The target is an SMI1/KNR4 family protein from Eubacteriales, possibly a single domain of it.

Target sequence: MKLILRLLSIDKIEDFEKIYRMVLPEKYKLFIIEFGGGYFGYANIYSLDNSSNYFIMKHKSFVPNVYLPIADNGCGDFYVLKCNGEYCSDKIYYYTHDSQEITETAYHDILEYLLDVGLKAL

Starting nanobody, numbered sequentially along the chain: QVQLQESGGGLVQAGGSLRLSCAASGSISNLLAVDWDRQAPGKQRELVATILGLLLTAYADSVKGRFTISRDNAKNTVYLQMNSLKPEDTAVYYCNALERLSDDDPVRYWGQGTQVTVSS

Folding the sequences together gives this model.
Amino acid sequence: MKLILRLLSIDKIEDFEKIYRMVLPEKYKLFIIEFGGGYFGYANIYSLDNSSNYFIMKHKSFVPNVYLPIADNGCGDFYVLKCNGEYCSDKIYYYTHDSQEITETAYHDILEYLLDVGLKAL
Amino acid sequence: QVQLQESGGGLVQAGGSLRLSCAASGSISNLLAVDWDRQAPGKQRELVATILGLLLTAYADSVKGRFTISRDNAKNTVYLQMNSLKPEDTAVYYCNALERLSDDDPVRYWGQGTQVTVSS
Repeated sequence: MKLILRLLSIDKIEDFEKIYRMVLPEKYKLFIIEFGGGYFGYANIYSLDNSSNYFIMKHKSFVPNVYLPIADNGCGDFYVLKCNGEYCSDKIYYYTHDSQEITETAYHDILEYLLDVGLKAL
Repeated sequence: QVQLQESGGGLVQAGGSLRLSCAASGSISNLLAVDWDRQAPGKQRELVATILGLLLTAYADSVKGRFTISRDNAKNTVYLQMNSLKPEDTAVYYCNALERLSDDDPVRYWGQGTQVTVSS
């Protein structure tokens, strides 16, 4: 398990939300504050740091516009949030690149995803 | 090797409060995730609360708004503040923690439990 932590201040998270006109889930923002983006166990969580190779907006074009990719499986598939206007939901969806389909996951928020996929705790 | 010790259980009247503690010992540098589970007589063990790091928390629907999990890294101790207690909260409460000891899969450790009894 690898932990790559790139901490980001609250101010920079707020700037991101203003620049990109998004309201991100609270638990995702709390994760970024404490752990940063990058590898978290077996998960690769995208960062809000625009200098990062894992900057979340670098991956936006790989999925339909109403979705925001927040993680990947390392093989071309994405874990995504569904956004209604500015507001991105807590629920985690899965984008399969082979079939270009979005399916619902069992994860009601990023914490469940982090515990199951990242830490293999569930 | 991490060892977990619960404390703070006991007998309390409905509407009262208790604070459970889960102290970790041994050679740990990080408790990545800590859960409180409970098991009432004749029932399955159920997850009550989870904390990942210091800030990311989740609760069972049955305890939301009444219970608060928190963590003191300096003491390697996790707390469960239980307010507005009800007779249905009566159970043995277990803490369990996830620690990474090496590049192997994460290892989960369990405490021995502490009894909470809520009388009407």

Every structure and every effect on binding described here came from computation, and none was measured.

The first trial made the replacement A58Y in the nanobody's CDR2, and the modelled interface improved greatly. Ala58 had only grazed the target's Lys27 and Leu111, whereas Tyr58 lay against Leu111, Glu112, Leu115 and Leu122. The ring probably covered a largely hydrophobic surface that a methyl group could not span. The binder's framework residue Leu47 also reached the target's Ala121 and Leu122. This design became the template.

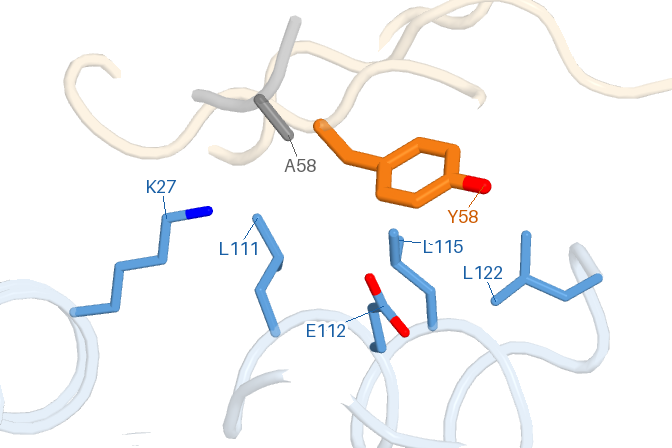
A58Y beside target Lys27, Leu111, Glu112, Leu115 and Leu122, with the old side chain gray, the new one orange and the target blue. Throughout, dashed lines are the polar contacts of just the one model drawn; only those that persist from model to model count as bonds in the text.

Y58L/L101W was predicted to impair binding severely. Leu58 kept the target's Leu111 and Glu112 but lost Leu115 and Leu122. In CDR3, Trp101 gave up the leucine's contact with target Phe40 and picked up Met1, Leu3 and Leu119. The reduced coverage at 58 was a plausible cause, though the tryptophan may have contributed. The template was kept.

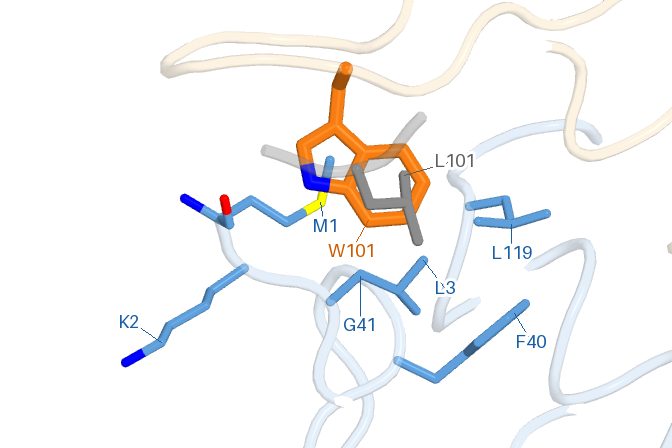
L101W with target Met1, Lys2, Leu3, Phe40, Gly41 and Leu119.

With L52W alone, the modelled interface deteriorated sharply. Leu52 of CDR2 had sat among the target's Phe31, Phe35, Phe40 and Leu111, but the variant could not be placed reliably on the target. A rigid indole was probably too bulky for this hydrophobic pocket, and leucine stayed.

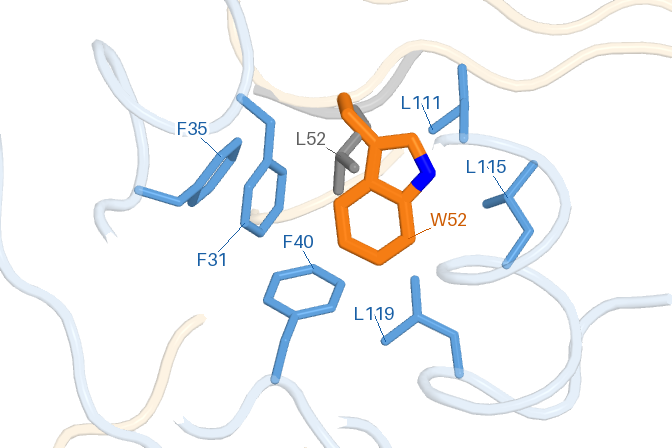
L52W, laid onto the template's pose, with target Phe31, Phe35, Phe40, Leu111, Leu115 and Leu119.

L54Y/S102F/D103S left predicted binding essentially unchanged. Tyr54 touched the target's Glu34 and hydrogen-bonded to it through the backbone, just as leucine had. Phe102 gained target Lys2 and Leu3, while Ser103 remained as marginal as the aspartate. The binder's Asp105 and Pro106 lost hold of target Tyr42, so gains and losses may have cancelled. None of the replacements was retained.

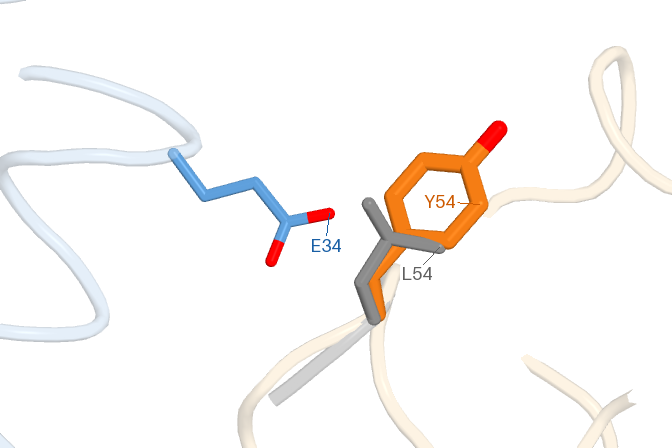
L54Y next to target Glu34.

The modelled interface deteriorated badly with Y58F/D103F/D104V, for which no trustworthy binding arrangement emerged. The replacements removed the hydroxyl of Tyr58 and made hydrophobic two CDR3 aspartates that had only brushed the target. With no new contacts to inspect, the loss could not be assigned to either change, and the template stood.

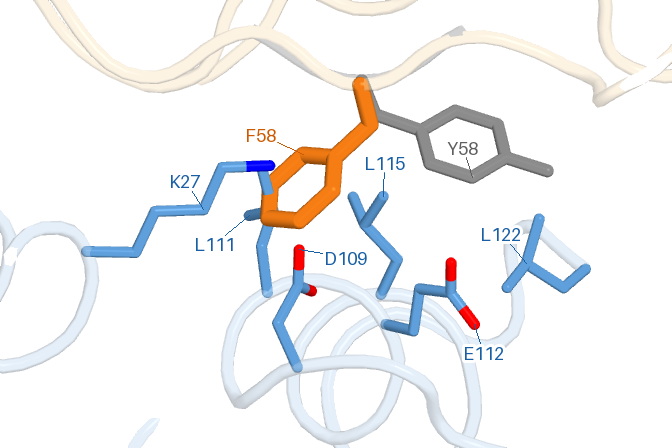
Y58F, superimposed on the template's pose, with target Lys27, Asp109, Leu111, Glu112, Leu115 and Leu122.

L31F/L32I, in CDR1, was predicted to improve binding. Position 31 made no lasting contact as either residue, while Ile32 kept the target's Phe40 and exchanged Phe35 for Leu3. Target Leu122 passed from the binder's Leu47 and Tyr58 to CDR3, where Leu98 and Pro106 rested against it and Arg108 hydrogen-bonded to its backbone. The benefit may have come from this rearrangement, though neither replacement could be credited alone. Both entered the template.

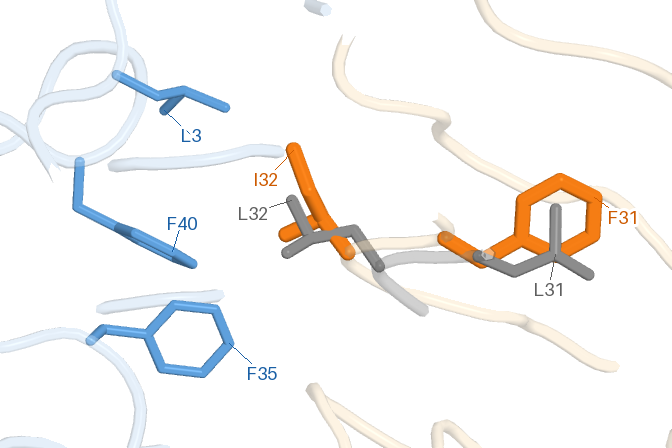
L32I and L31F with target Leu3, Phe35 and Phe40.

N30S/Y58A/D105E caused a large deterioration of the modelled interface. Position 30 stayed out of contact, but Ala58 held only the target's Leu111, losing Glu112 and Leu115, and Glu105 lacked the aspartate's hydrogen bond to the backbone of target Met1. The nanobody shifted, and CDR3 let go of Leu122. The variant was dropped, its result agreeing with the first trial on the value of Tyr58.

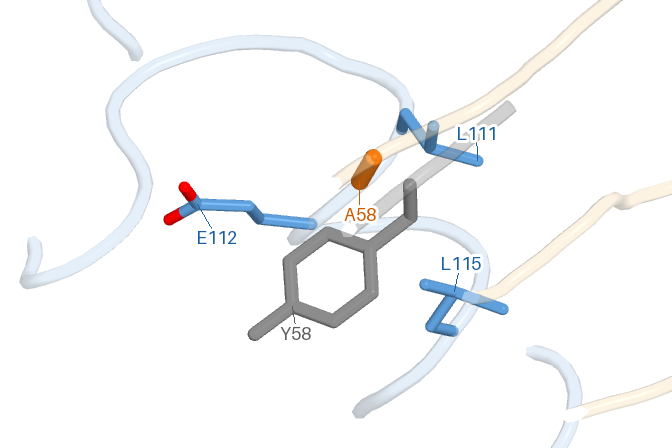
Y58A with target Leu111, Glu112 and Leu115.

Predicted binding was impaired by L52I/L55S, and the template was unchanged. Ile52 kept the target's Phe35 and Phe40 but traded Leu111 for Leu115, while Ser55, like the leucine, only skimmed Leu30 and Glu34. The binder's Ile32 also lost target Phe40, and Leu98 lost Leu119. Branching close to the backbone may have suited the pocket at 52 less well, although the serine's effect was not separated.

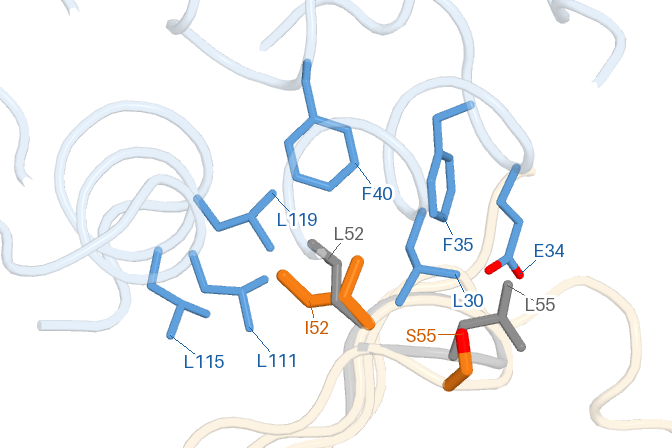
L52I and L55S with target Leu30, Glu34, Phe35, Phe40, Leu111, Leu115 and Leu119.

The modelled interface also deteriorated with L52Y/L98V/R108F. Tyr52 hydrogen-bonded to the backbone of target Leu111 and reached Leu115, but left Phe35. The shorter Val98 lost target Leu122, and Phe108 replaced the arginine's hydrogen bonds to the Leu119 and Leu122 backbone with nonpolar contacts to Tyr42 and Leu119. The nanobody moved, loosening several CDR2 contacts. Either the ring in the pocket or the weakened CDR3 anchor could have been responsible, and the variant was set aside.

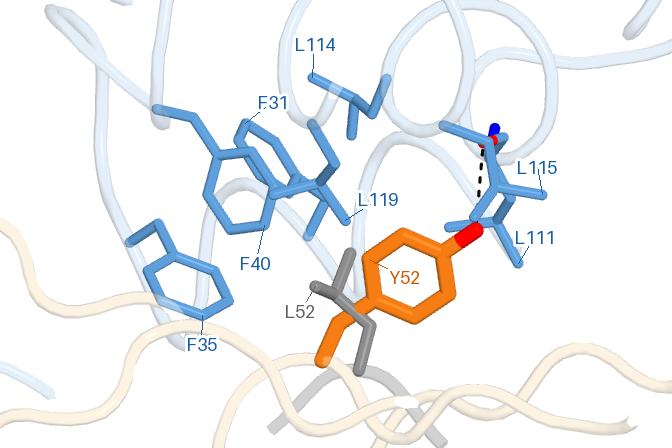
L52Y with target Phe31, Phe35, Phe40, Leu111, Leu114, Leu115 and Leu119.

With L52M/L54R/P106V, the modelled interface improved. Met52 kept the target's Phe35, Phe40 and Leu111 and added Phe31, Leu114 and Leu119, suggesting that a flexible, unbranched chain could follow the pocket's contours. Arg54 preserved the backbone hydrogen bond to target Glu34 and added a salt bridge to it. Val106 kept target Leu3 but lost Leu122, and the binder's Thr57 gained a backbone hydrogen bond to Lys27. Methionine and arginine were the likelier contributors, and all three replacements passed into the template.

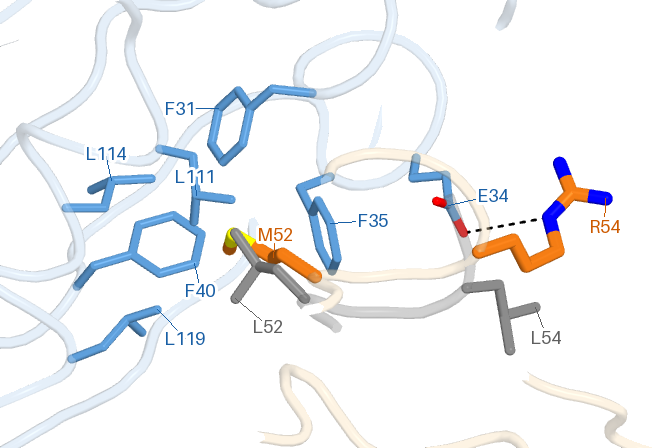
L52M and L54R with target Phe31, Glu34, Phe35, Phe40, Leu111, Leu114 and Leu119.

I32N/R54P was predicted to impair binding greatly and was not kept. The polar Asn32 held the target's Phe35 but lost Leu3. Pro54, with neither a charge nor an amide hydrogen, lost both the salt bridge and the backbone hydrogen bond to Glu34. The nanobody shifted, and its Met52 came away from target Phe40 and Leu114, so the damage apparently spread into the pocket.

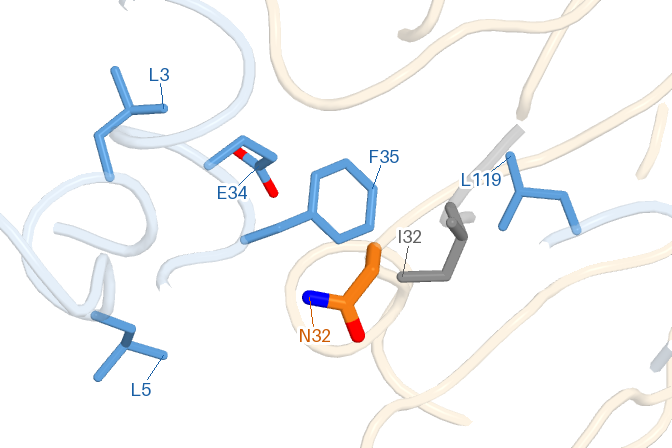
I32N with target Leu3, Leu5, Glu34, Phe35 and Leu119.

For T50I/R54K/L55I, the modelled interface deteriorated markedly. Ile50 met the target's Leu115 as threonine had, and Ile55 moved from Leu30 to Glu34. Lys54 kept the backbone hydrogen bond but formed no salt bridge with Glu34, despite its charge. The binder's Leu47 also lost target Leu115, and Met52 lost Leu114. These changes did not clearly explain so large a decline, since the template had earlier fared well with an uncharged residue at 54. The replacements were discarded.

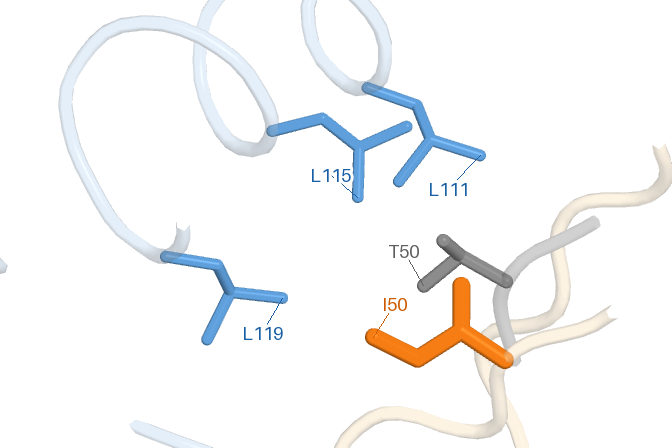
T50I with target Leu111, Leu115 and Leu119.

A large loss of predicted binding followed I32L/M52L/R100A. Leu32 touched the same target residues as isoleucine, but Leu52 fell short of Phe31 and Leu119. Arg100 had lain along the target's Leu3 and Leu5 and hydrogen-bonded to the Leu3 backbone, whereas alanine scarcely reached Leu3. A less filled pocket and a weaker hold on this strand probably both mattered, and the template was retained.

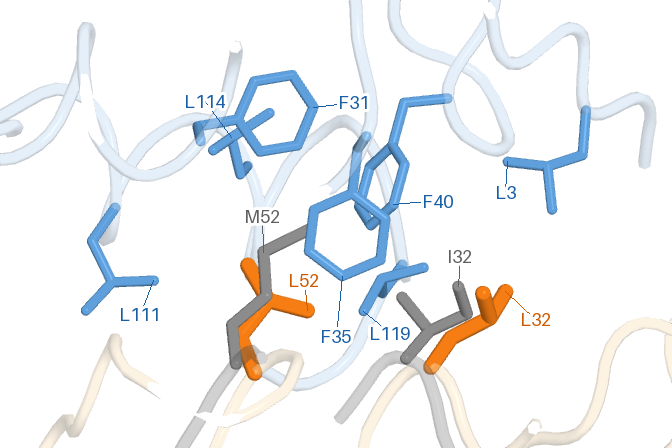
M52L and I32L with target Leu3, Phe31, Phe35, Phe40, Leu111, Leu114 and Leu119.

R108Q by itself was predicted to impair binding. Arg108 had hydrogen-bonded to the backbone of target Leu119 and Leu122, while glutamine made no persistent contact. Arginine's length and positive charge probably suited the carbonyls exposed at the end of the target's last helix, which would also fit the earlier result with phenylalanine. Arginine stayed.

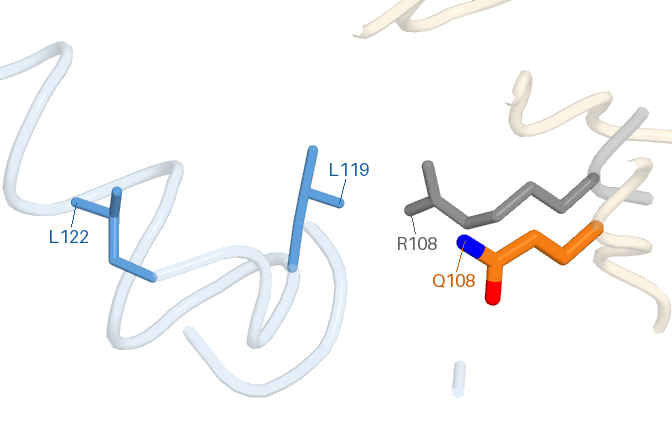
R108Q with target Leu119 and Leu122.

The modelled interface deteriorated steeply with A33W/D103G, which was not adopted. Ala33 of CDR1 had only grazed the target's Leu119, and Trp33 spread over Leu111, Leu114, Leu115 and Leu119. Gly103 lost the aspartate's backbone pairing with target Leu3 and its contact with Ile4. The binder's Asp104 took over both but gave up its salt bridge to Lys2, and Arg100 lost its hydrogen bond to Leu3. This slip in CDR3, or crowding by the indole, may have outweighed the added hydrophobic contact.

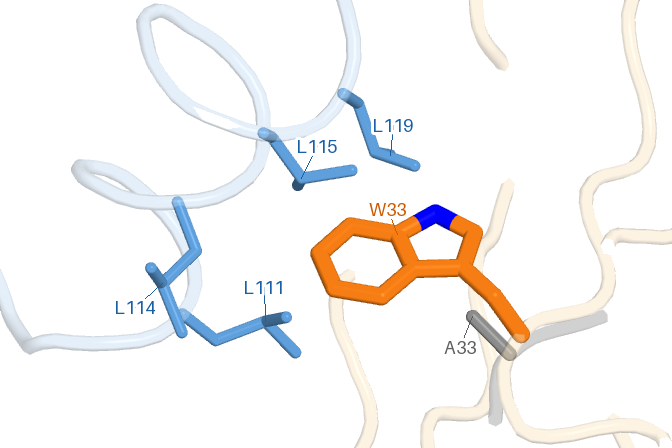
A33W with target Leu111, Leu114, Leu115 and Leu119.

The best design was therefore the template from the tenth trial, carrying L31F/L32I/L52M/L54R/A58Y/P106V. Its interface was modelled with confidence, and it was predicted to bind far better than the starting nanobody.

Final sequence: QVQLQESGGGLVQAGGSLRLSCAASGSISNFIAVDWDRQAPGKQRELVATIMGRLLTYYADSVKGRFTISRDNAKNTVYLQMNSLKPEDTAVYYCNALERLSDDDVVRYWGQGTQVTVSS

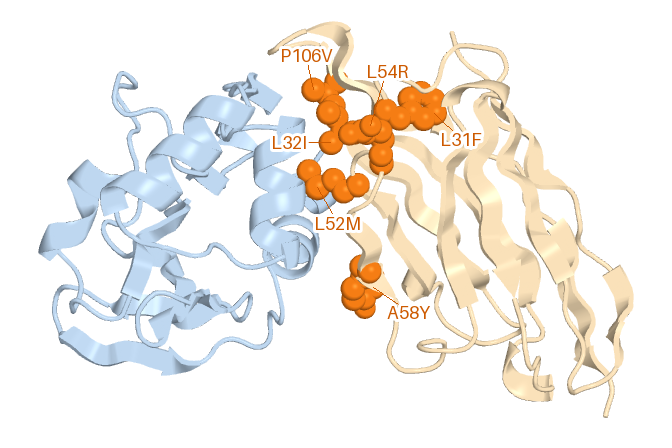
The whole final complex, with the target pale blue, the binder pale orange and side chains that differ from the start as orange spheres.

Overall, the predictions favored a binder that covered the target's hydrophobic face with CDR2 and secured the edges with polar contacts. The clearest preference was for tyrosine at binder position 58, across target Leu111, Glu112 and Leu115. Position 52 did best with a flexible hydrophobic chain, methionine, in the pocket lined by target Phe31, Phe35, Phe40, Leu111, Leu114 and Leu119. Around these, the favored design had isoleucine at 32 against target Leu3 and Phe35, arginine at 54 paired with Glu34, and arginine at 108 reaching the backbone of Leu119 and Leu122. The binder's Arg100, Asp103 and Asp104 held the target's N-terminal segment.

The predictions argued most directly against tryptophan at 52, alanine at 58 and glutamine at 108. On evidence from combined replacements only, they also disfavored isoleucine or tyrosine at 52, proline at 54, a polar residue at 32, a bulky one at 33, and trimming Arg100 or Asp103 to alanine or glycine.